# Editing a nanobody against a Feifania hominis zinc-ribbon protein

The target was the zinc-ribbon domain-containing protein from Feifania hominis.

Target sequence: MGLSGDIMNKVKKATETATQKVGELTESAKLNMEISAVESDINDLYRELGRAVYFAAKTSDSIFDPAELIGKIDGKTDRLVELKAQQDDRRGLKTCAACGKRTDAENEFCPACGKKLD

Starting nanobody (VHH), numbered sequentially along the chain: QVQLVESGGGLVQPGGSLRLSCAASGFIVRWSNMYWVRQAPGKGPEWLSHMKAGSSSTKYTDSVKGRFTISRDNAKNTLYLQMNSLKPDDTAVYYCVADDLLNGGVSYWGQGTQVTVSS

Modelled complex:
């Protein structure tokens, strides 16, 4: 049957902590994989743009317009910035009240200005 | 080569206005966290305002809230600070700072522009 309430509460807290830790690692891994996938997509688009510009130059295509490829690159880059901002949030960053710089929440002092972080 | 060049500083009377510009090259303002920082003589840096990467989200320190407005023009790759109702206490060198999220969050600093508020 049940043990004392103090023992049961310790077991519940330990179980909840372990479950949270595993969930955080899984979501961090998914975020890293999505970042890598978007970076790969951008690199593919850079290569496609480079090929198109090169062939236009070699064939004297004075009407070649890279706007569609640039738009795709911009869209993927907006997504990449969004994912990197999410990654910062998951790292538990905090904002220095004195300098406004975001820094690792575990730091006791801001590495940019040296003020104690609360 | 990364460069941030501030301009628009100068001497202004109390109550006056100035607009600072920060022209960026070598990275893209749209995808960077952008900041205005000032340093008055004998004081540490004061982080006045920032604009979040990829967003119109802005924040201000209490001392300038309501008087200063941060903005950016992505087409010109330029950050601005509109400064109204200037006070002698606003006298400082003003720096543009960027965190380039596409380059590991590396921070870039401009050389600064002097603002002097004096009668």
């Amino acid at each position: 049957m049940g043990l004392s309430g103090d023992i049961m509460n310790k077991v519940k807290k330990a179980t909840e902590t372990a479950t949270q830790k595993v969930g955080e690692l899984t979501e961090s891994a998914k975020l890293n994989m999505e970042i890598s996938a978007v970076e790969s997509d951008i690199n593919d688009l850079y290569r496609e743009l480079g090929r198109a510009v090169y062939f236009a130059a070699k064939t004297s295509d004075s009407i070649f317009d890279p706007a569609e490829l640039i738009g795709k690159i911009d869209g993927k880059t907006d997504r990449l910035v969004e994912l990197k901002a999410q990654q910062d949030d998951r790292r538990g960053l905090k904002t220095c009240a004195a300098c406004g710089k975001r820094t690792d929440a575990e730091n006791e002092f801001c590495p940019a200005c040296g003020k104690k972080l609360d | 080569q990364v460069q941030l060049v501030e301009s628009g500083g100068g001497l202004v009377q109390p109550g006056g206005s100035l607009r600072l510009s920060c022209a960026a090259s070598g990275f893209i303002v749209r995808w960077s966290n952008m900041y205005w920082v000032r340093q008055a003589p004998g004081k540490g840096p004061e982080w006045l305002s920032h604009m979040k990467a990829g967003s119109s989200s802005t924040k201000y320190t209490d001392s300038v809230k309501g008087r200063f407005t941060i903005s950016r023009d992505n087409a010109k790759n330029t950050l601005y600070l509109q400064m109204n109702s200037l006070k002698p206490d606003d006298t400082a060198v003003y720096y543009c700072v960027a965190d380039d999220l596409l380059n590991g969050g590396v921070s870039y600093w401009g050389q600064g522009t002097q603002v002097t508020v004096s009668s």

All structures and outcomes described here were computed, and none was measured in an experiment.

## Design 1: R30K and L102D

Combining R30K in CDR1 with L102D in CDR3 was computed to be unfavorable against the starting nanobody, the first baseline. Binder Arg30 had formed a salt bridge with target Asp78, while binder Leu102 rested against Thr77 and Val81 on the same target helix. The variant had no reliable pose, but placing a carboxylate against this largely nonpolar patch was probably costly.

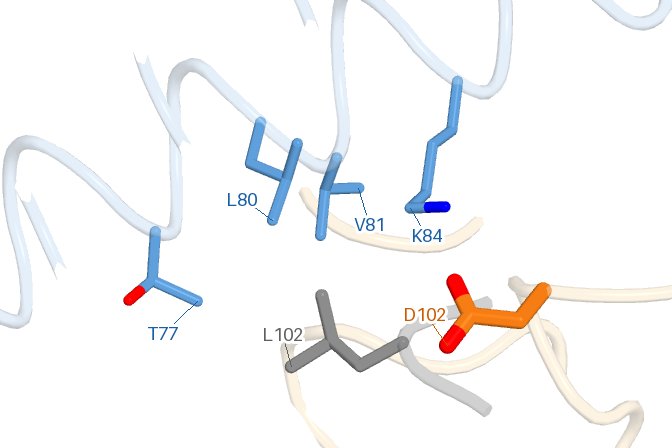
L102D is overlaid on the baseline pose, with the old side chain gray, the new one orange, and target Thr77, Leu80, Val81 and Lys84 blue. In every panel, a dashed line is a polar contact in that particular model; the text goes by what most predictions agree on, which may be fewer bonds.

## Design 2: R30K and L102V

R30K with L102V was computed to be neutral, and the baseline stood. The lysine kept the salt bridge to target Asp78, whereas the shorter valine only grazed target Thr77, Val81 and Lys84. The pose shifted and the backbone of binder Leu101 gained a hydrogen bond to target Lys84, perhaps offsetting the looser packing.

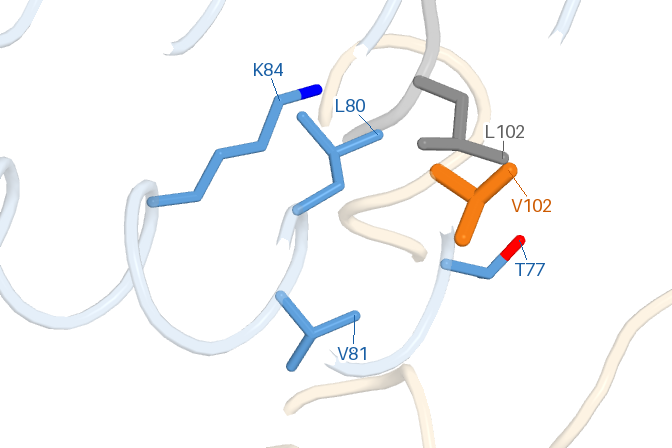
L102V is shown with target Thr77, Leu80, Val81 and Lys84.

## Design 3: R30K

Alone, R30K was predicted to bind about as tightly as the baseline and was not kept. Lysine preserved the positive charge that had faced target Asp78, a plausible reason for the tolerance, although this pose was too uncertain to confirm a salt bridge.

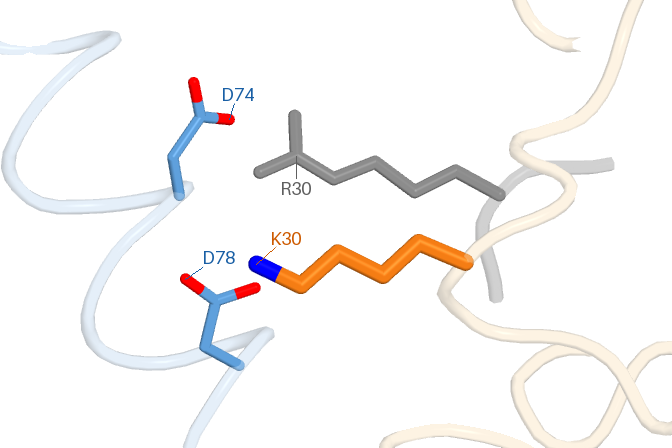
R30K is shown with target Asp74 and Asp78.

## Design 4: R30T and L102V

The calculation disfavored R30T with L102V and gave no dependable pose. This design differed from design 2 only in having threonine instead of lysine at binder position 30. That comparison suggested that the harm came from losing the long, positive side chain that reached target Asp78.

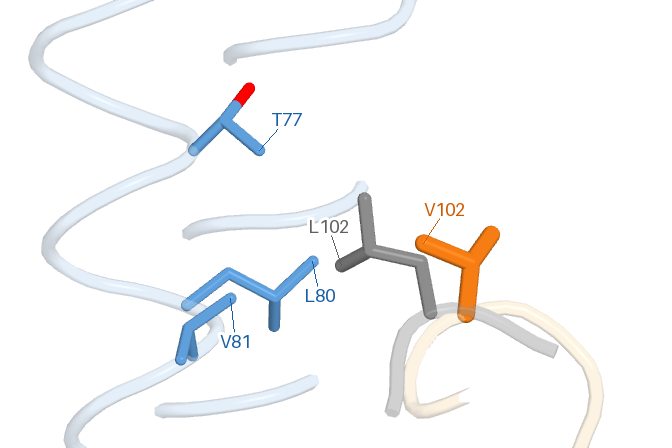
L102V is overlaid on the baseline pose beside target Thr77, Leu80 and Val81.

## Design 5: R30G

The R30G variant was predicted to bind more weakly, and its placement was uncertain. Glycine left no side chain to pair with target Asp78 and may also have made CDR1 more flexible.

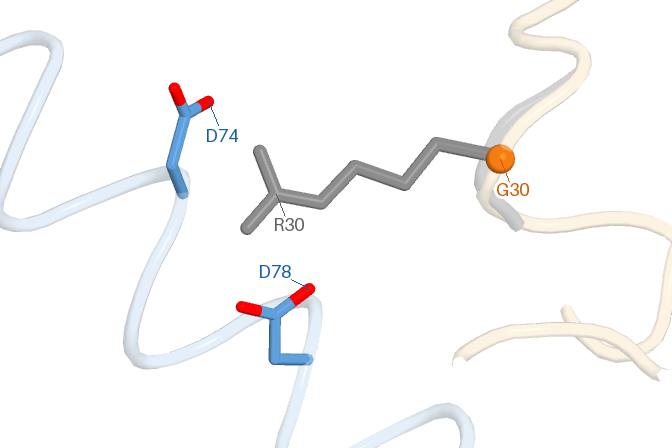
R30G is overlaid on the baseline pose beside target Asp74 and Asp78.

## Design 6: W31Y and L101E

Together, W31Y in CDR1 and L101E in CDR3 were computed to be unfavorable. Binder Trp31 had covered target Asp74, Thr77 and Val81 and hydrogen-bonded to Asp78, and binder Leu101 had also leaned on Val81. Either the smaller ring or the new charge near that valine could have been responsible, and no trustworthy pose emerged to help decide.

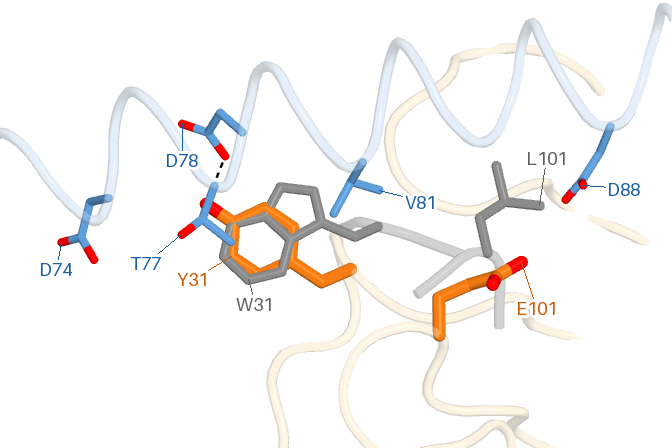
W31Y and L101E are shown with target Asp74, Thr77, Asp78, Val81 and Asp88.

## Design 7: D99R and S107T

The CDR3 edits D99R and S107T were disfavored by the calculation. Both original residues had engaged target Lys101, binder Asp99 through a salt bridge and Ser107 through a hydrogen bond. The new contacts could not be established. Repulsion between the arginine and that lysine was plausible, though threonine may have contributed.

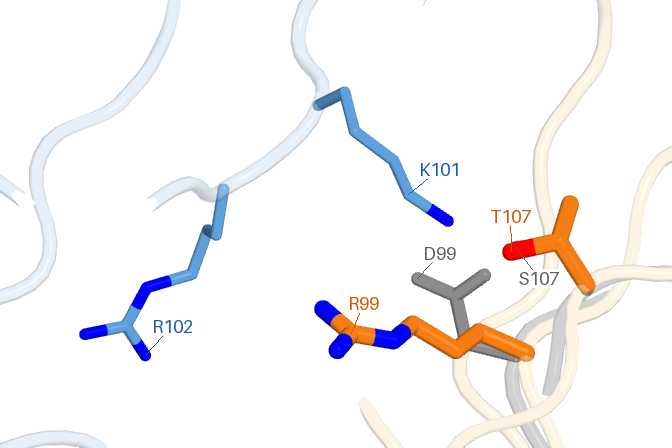
D99R and S107T are overlaid on the baseline pose beside target Lys101 and Arg102.

## Design 8: L101H

With L101H, the nanobody was predicted to bind more weakly and lacked a well-defined pose. Leucine had offered an aliphatic surface to target Val81, which the flatter, more polar histidine probably matched less well.

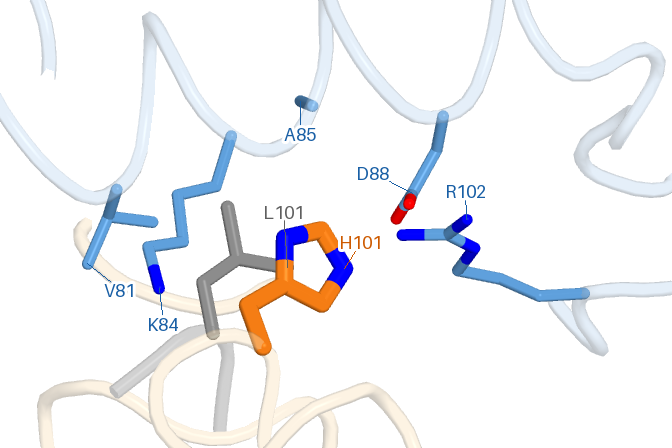
L101H is shown with target Val81, Lys84, Ala85, Asp88 and Arg102.

## Design 9: R30K and W31S

R30K with W31S was computed to be unfavorable, with no reliable placement. Since R30K alone had been neutral, the serine was the likelier cause. It was presumably too small to replace the broad contact that tryptophan made with the target helix.

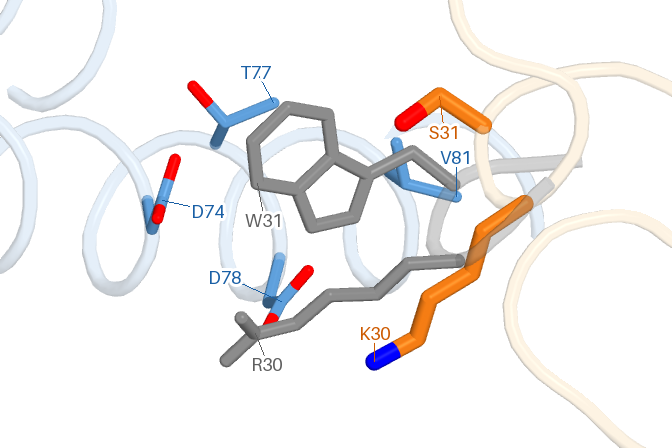
W31S and R30K are shown with target Asp74, Thr77, Asp78 and Val81.

## Design 10: R30S

The calculation disfavored R30S and left the pose unresolved. Serine can donate a hydrogen bond, but a short, neutral side chain apparently could not stand in for the salt bridge to target Asp78.

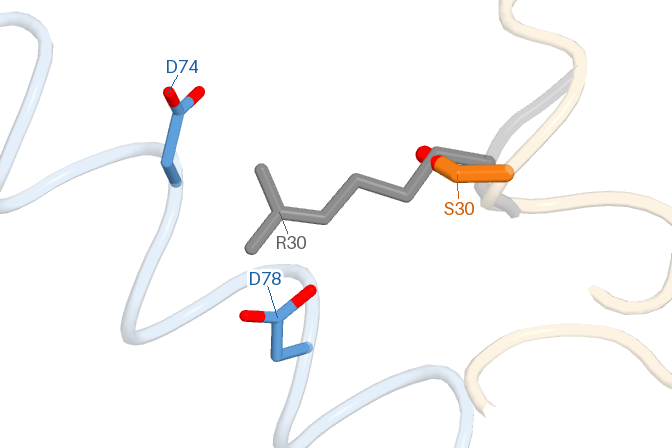
R30S is overlaid on the baseline pose beside target Asp74 and Asp78.

## Design 11: L102Y

L102Y was computed to be unfavorable. The new contacts were uncertain, but a bulky, rigid phenol may have fitted poorly where leucine had met target Thr77 and Val81. Taken with the aspartate and valine variants, this suggested a preference for aliphatic side chains here.

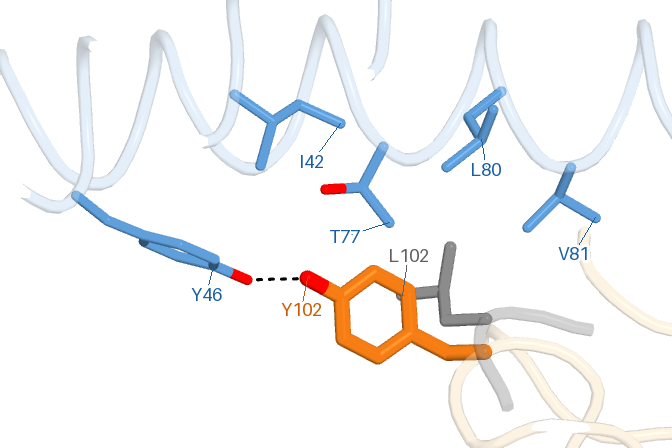
L102Y is shown with target Ile42, Tyr46, Thr77, Leu80 and Val81.

## Design 12: W31Y and D99G

Weaker binding was predicted for W31Y with D99G, and no convincing pose emerged. One edit shrank the ring lying on the target helix, and the other removed the charge paired with target Lys101. W31Y had now appeared in two disfavored designs, but never alone, so its share remained unknown.

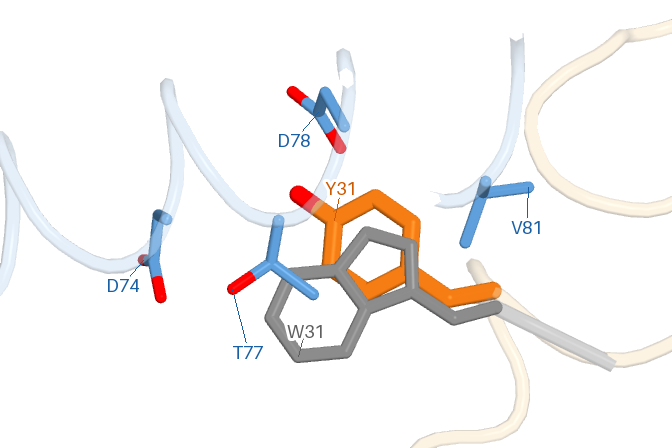
W31Y is overlaid on the baseline pose beside target Asp74, Thr77, Asp78 and Val81.

## Design 13: R30F and S107K

R30F with S107K was disfavored by the calculation. Phenylalanine could not form a salt bridge with target Asp78, and the new lysine put a positive charge where serine had hydrogen-bonded to target Lys101. Either could have hurt, and the variant could not be placed with confidence.

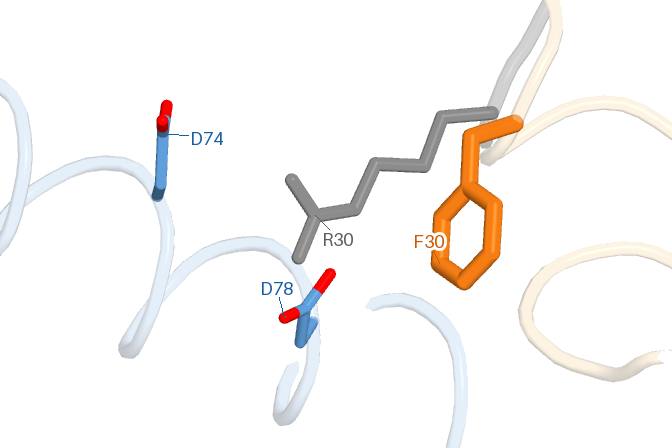
R30F is overlaid on the baseline pose beside target Asp74 and Asp78.

## Design 14: R30Y and Y35F

The CDR1 pair R30Y and Y35F was computed to be unfavorable, again without a settled pose. Binder Tyr35 had made no consistent target contact, so losing the charge opposite target Asp78 was the simpler explanation, although Y35F was not tested separately.

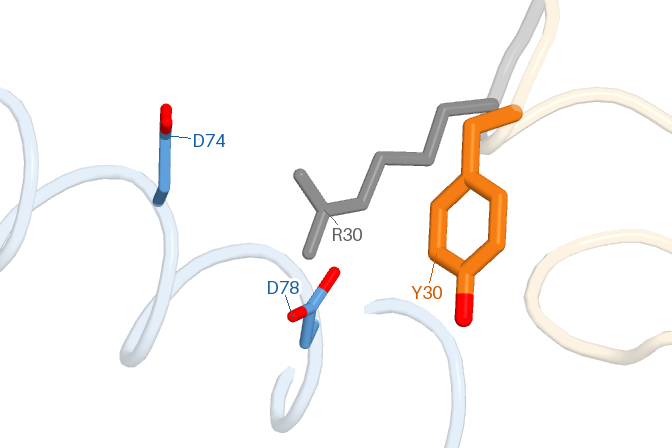
R30Y is overlaid on the baseline pose beside target Asp74 and Asp78.

## Design 15: N33Y

With N33Y in CDR1, the nanobody was predicted to bind more tightly and became the baseline. Asparagine had made no lasting contact, whereas tyrosine lay against target Ala85 on the helix and Arg102 on a strand. An aromatic ring suits both a methyl group and the long side chain of arginine.

The pose shifted, and binder Asp99 and Ser107 lost their salt bridge and hydrogen bond to target Lys101. The added packing apparently outweighed those polar links.

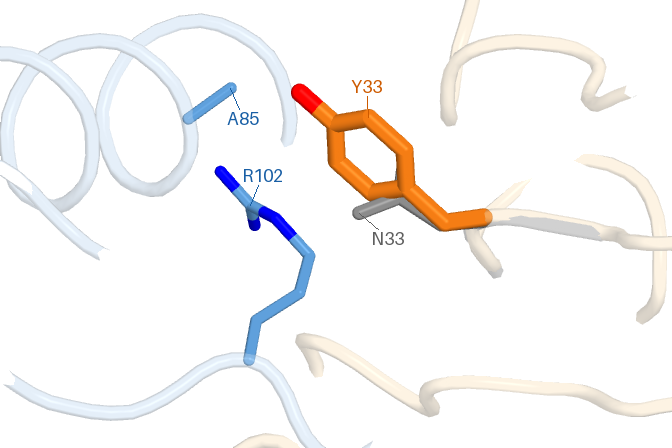
N33Y is shown with target Ala85 and Arg102, the old binder overlaid on the new pose.

## Design 16: W31R and Y33F

W31R with Y33F was computed to be strongly unfavorable against the N33Y baseline, and no credible pose remained. Arginine replaced the indole that had covered target Asp74, Thr77 and Val81 and bonded to Asp78. Phenylalanine removed only the hydroxyl from the ring facing target Ala85 and Arg102. The more drastic W31R was the likelier cause, despite the nearby target aspartates, but neither edit was isolated.

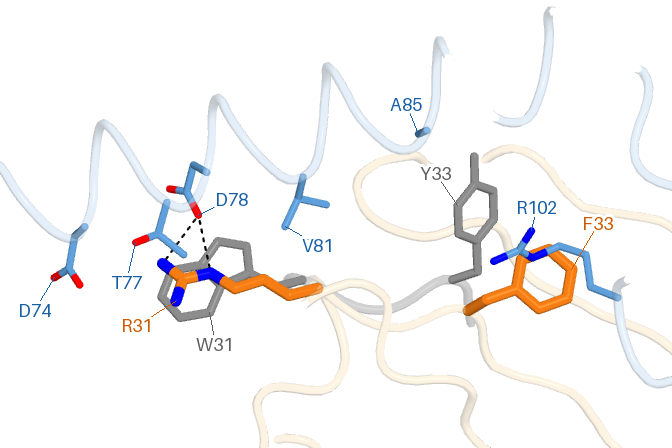
W31R and Y33F are shown with target Asp74, Thr77, Asp78, Val81, Ala85 and Arg102.

## Design 17: S107F

S107F was computed to be neutral and was not carried forward. Serine by now only brushed target Lys101, while phenylalanine packed against it. Binder Trp31 meanwhile lost its contact with target Asp74, so gain and loss may have cancelled.

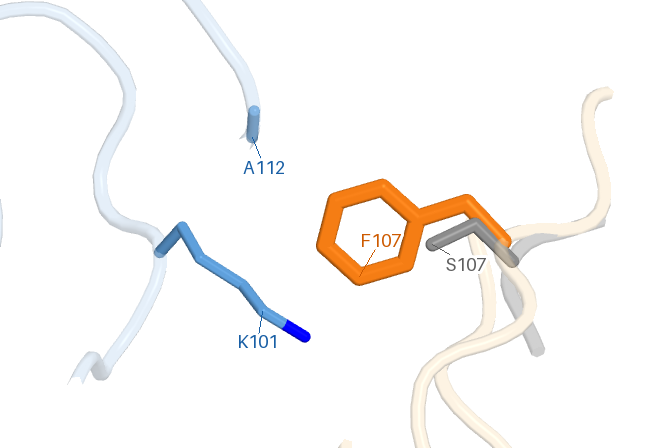
S107F is shown with target Lys101 and Ala112, the old binder overlaid on the new pose.

## Design 18: L101I and S107Q

The calculation favored L101I with S107Q, and both joined N33Y in the baseline. Binder Leu101 had only skimmed target Val81, Lys84, Ala85, Asp88 and Arg102. Isoleucine settled against Lys84, perhaps because its branching suited the hydrocarbon stem of that lysine.

Glutamine reached farther than serine, lightly touching target Cys99 and Gly100 as well as Lys101, while binder Leu102 lost its packing with target Thr77. Neither edit could be credited alone.

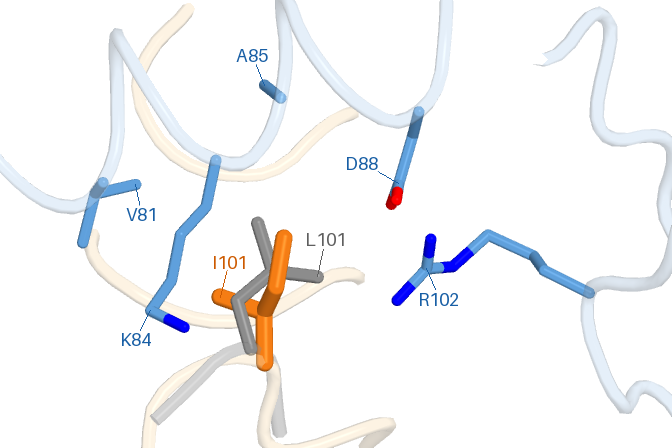
L101I is shown with target Val81, Lys84, Ala85, Asp88 and Arg102.

## Design 19: Y35N

Y35N in CDR1 was computed to be favorable and was kept. Tyrosine had made glancing contacts with target Thr95, Gly100 and Arg102, and asparagine merely grazed Gly100, so its own contacts did not explain the gain. New packing appeared in the binder framework: Val37 met target Cys99, Pro45 met target Ala98, and Trp47 met target Thr95. The smaller side chain may have let this part of the target sit closer.

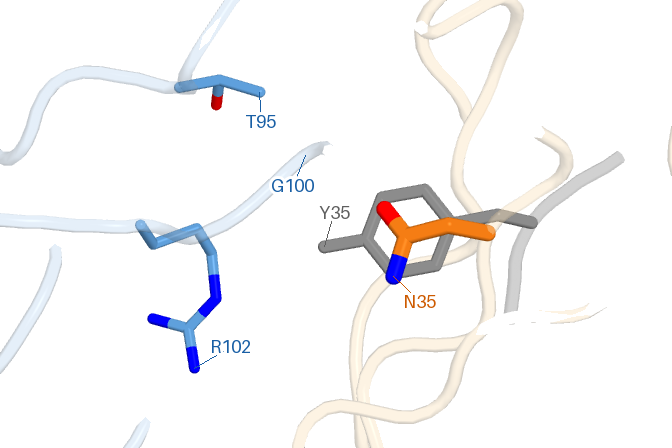
Y35N is shown with target Thr95, Gly100 and Arg102.

## The design carrying N33Y, Y35N, L101I and S107Q

Design 19 was the best overall and was predicted to bind far more tightly than the starting nanobody. Its interface was modelled with moderate confidence.

Final sequence: QVQLVESGGGLVQPGGSLRLSCAASGFIVRWSYMNWVRQAPGKGPEWLSHMKAGSSSTKYTDSVKGRFTISRDNAKNTLYLQMNSLKPDDTAVYYCVADDILNGGVQYWGQGTQVTVSS

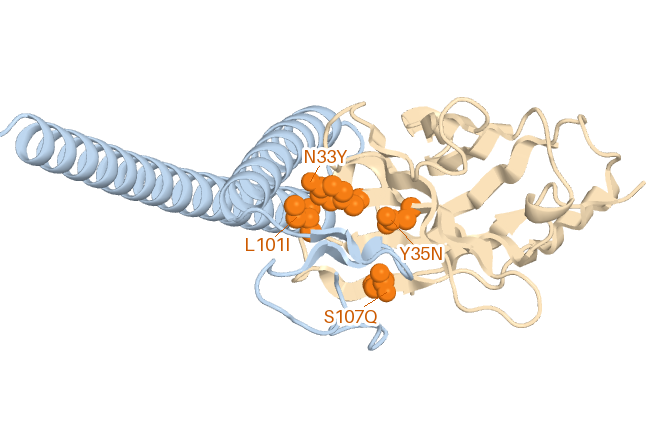
The whole complex is shown with the target pale blue, the binder pale orange, and the N33Y, Y35N, L101I and S107Q side chains as orange spheres.

## What this target wants from a binder

Along the target helix, the predictions favored a positive side chain at binder position 30, arginine or lysine, opposite target Asp78, and tryptophan at 31 for both packing and a hydrogen bond. Aliphatic residues suited CDR3: binder Ile101 and Leu102 both met target Val81 and Lys84 in the final model, and reached Ala85 and Leu80 respectively. Binder Lys52 in CDR2 added a salt bridge to target Asp89.

At the target's strands and loop, the predictions favored binder Tyr33 against target Arg102 and the compact Asn35 over tyrosine. Binder Val37, Pro45, Trp47 and Trp109 supplied a nonpolar framework surface for the loop around target Cys99, with Trp47 also making backbone hydrogen bonds to target Ala97 and Ala98. Binder Gln107, favored only as part of a pair, hydrogen-bonded to the backbone of target Cys99, and the backbone of binder Gly105 to target Lys101. The original salt bridge to that lysine appeared dispensable once Tyr33 was present.

The predictions disfavored designs with an uncharged residue at binder position 30, a replacement for Trp31, histidine or glutamate at 101, aspartate or tyrosine at 102, or arginine or glycine at 99. Many of these edits, including all those at 31 and 99, were tested only in pairs, so those warnings were less certain.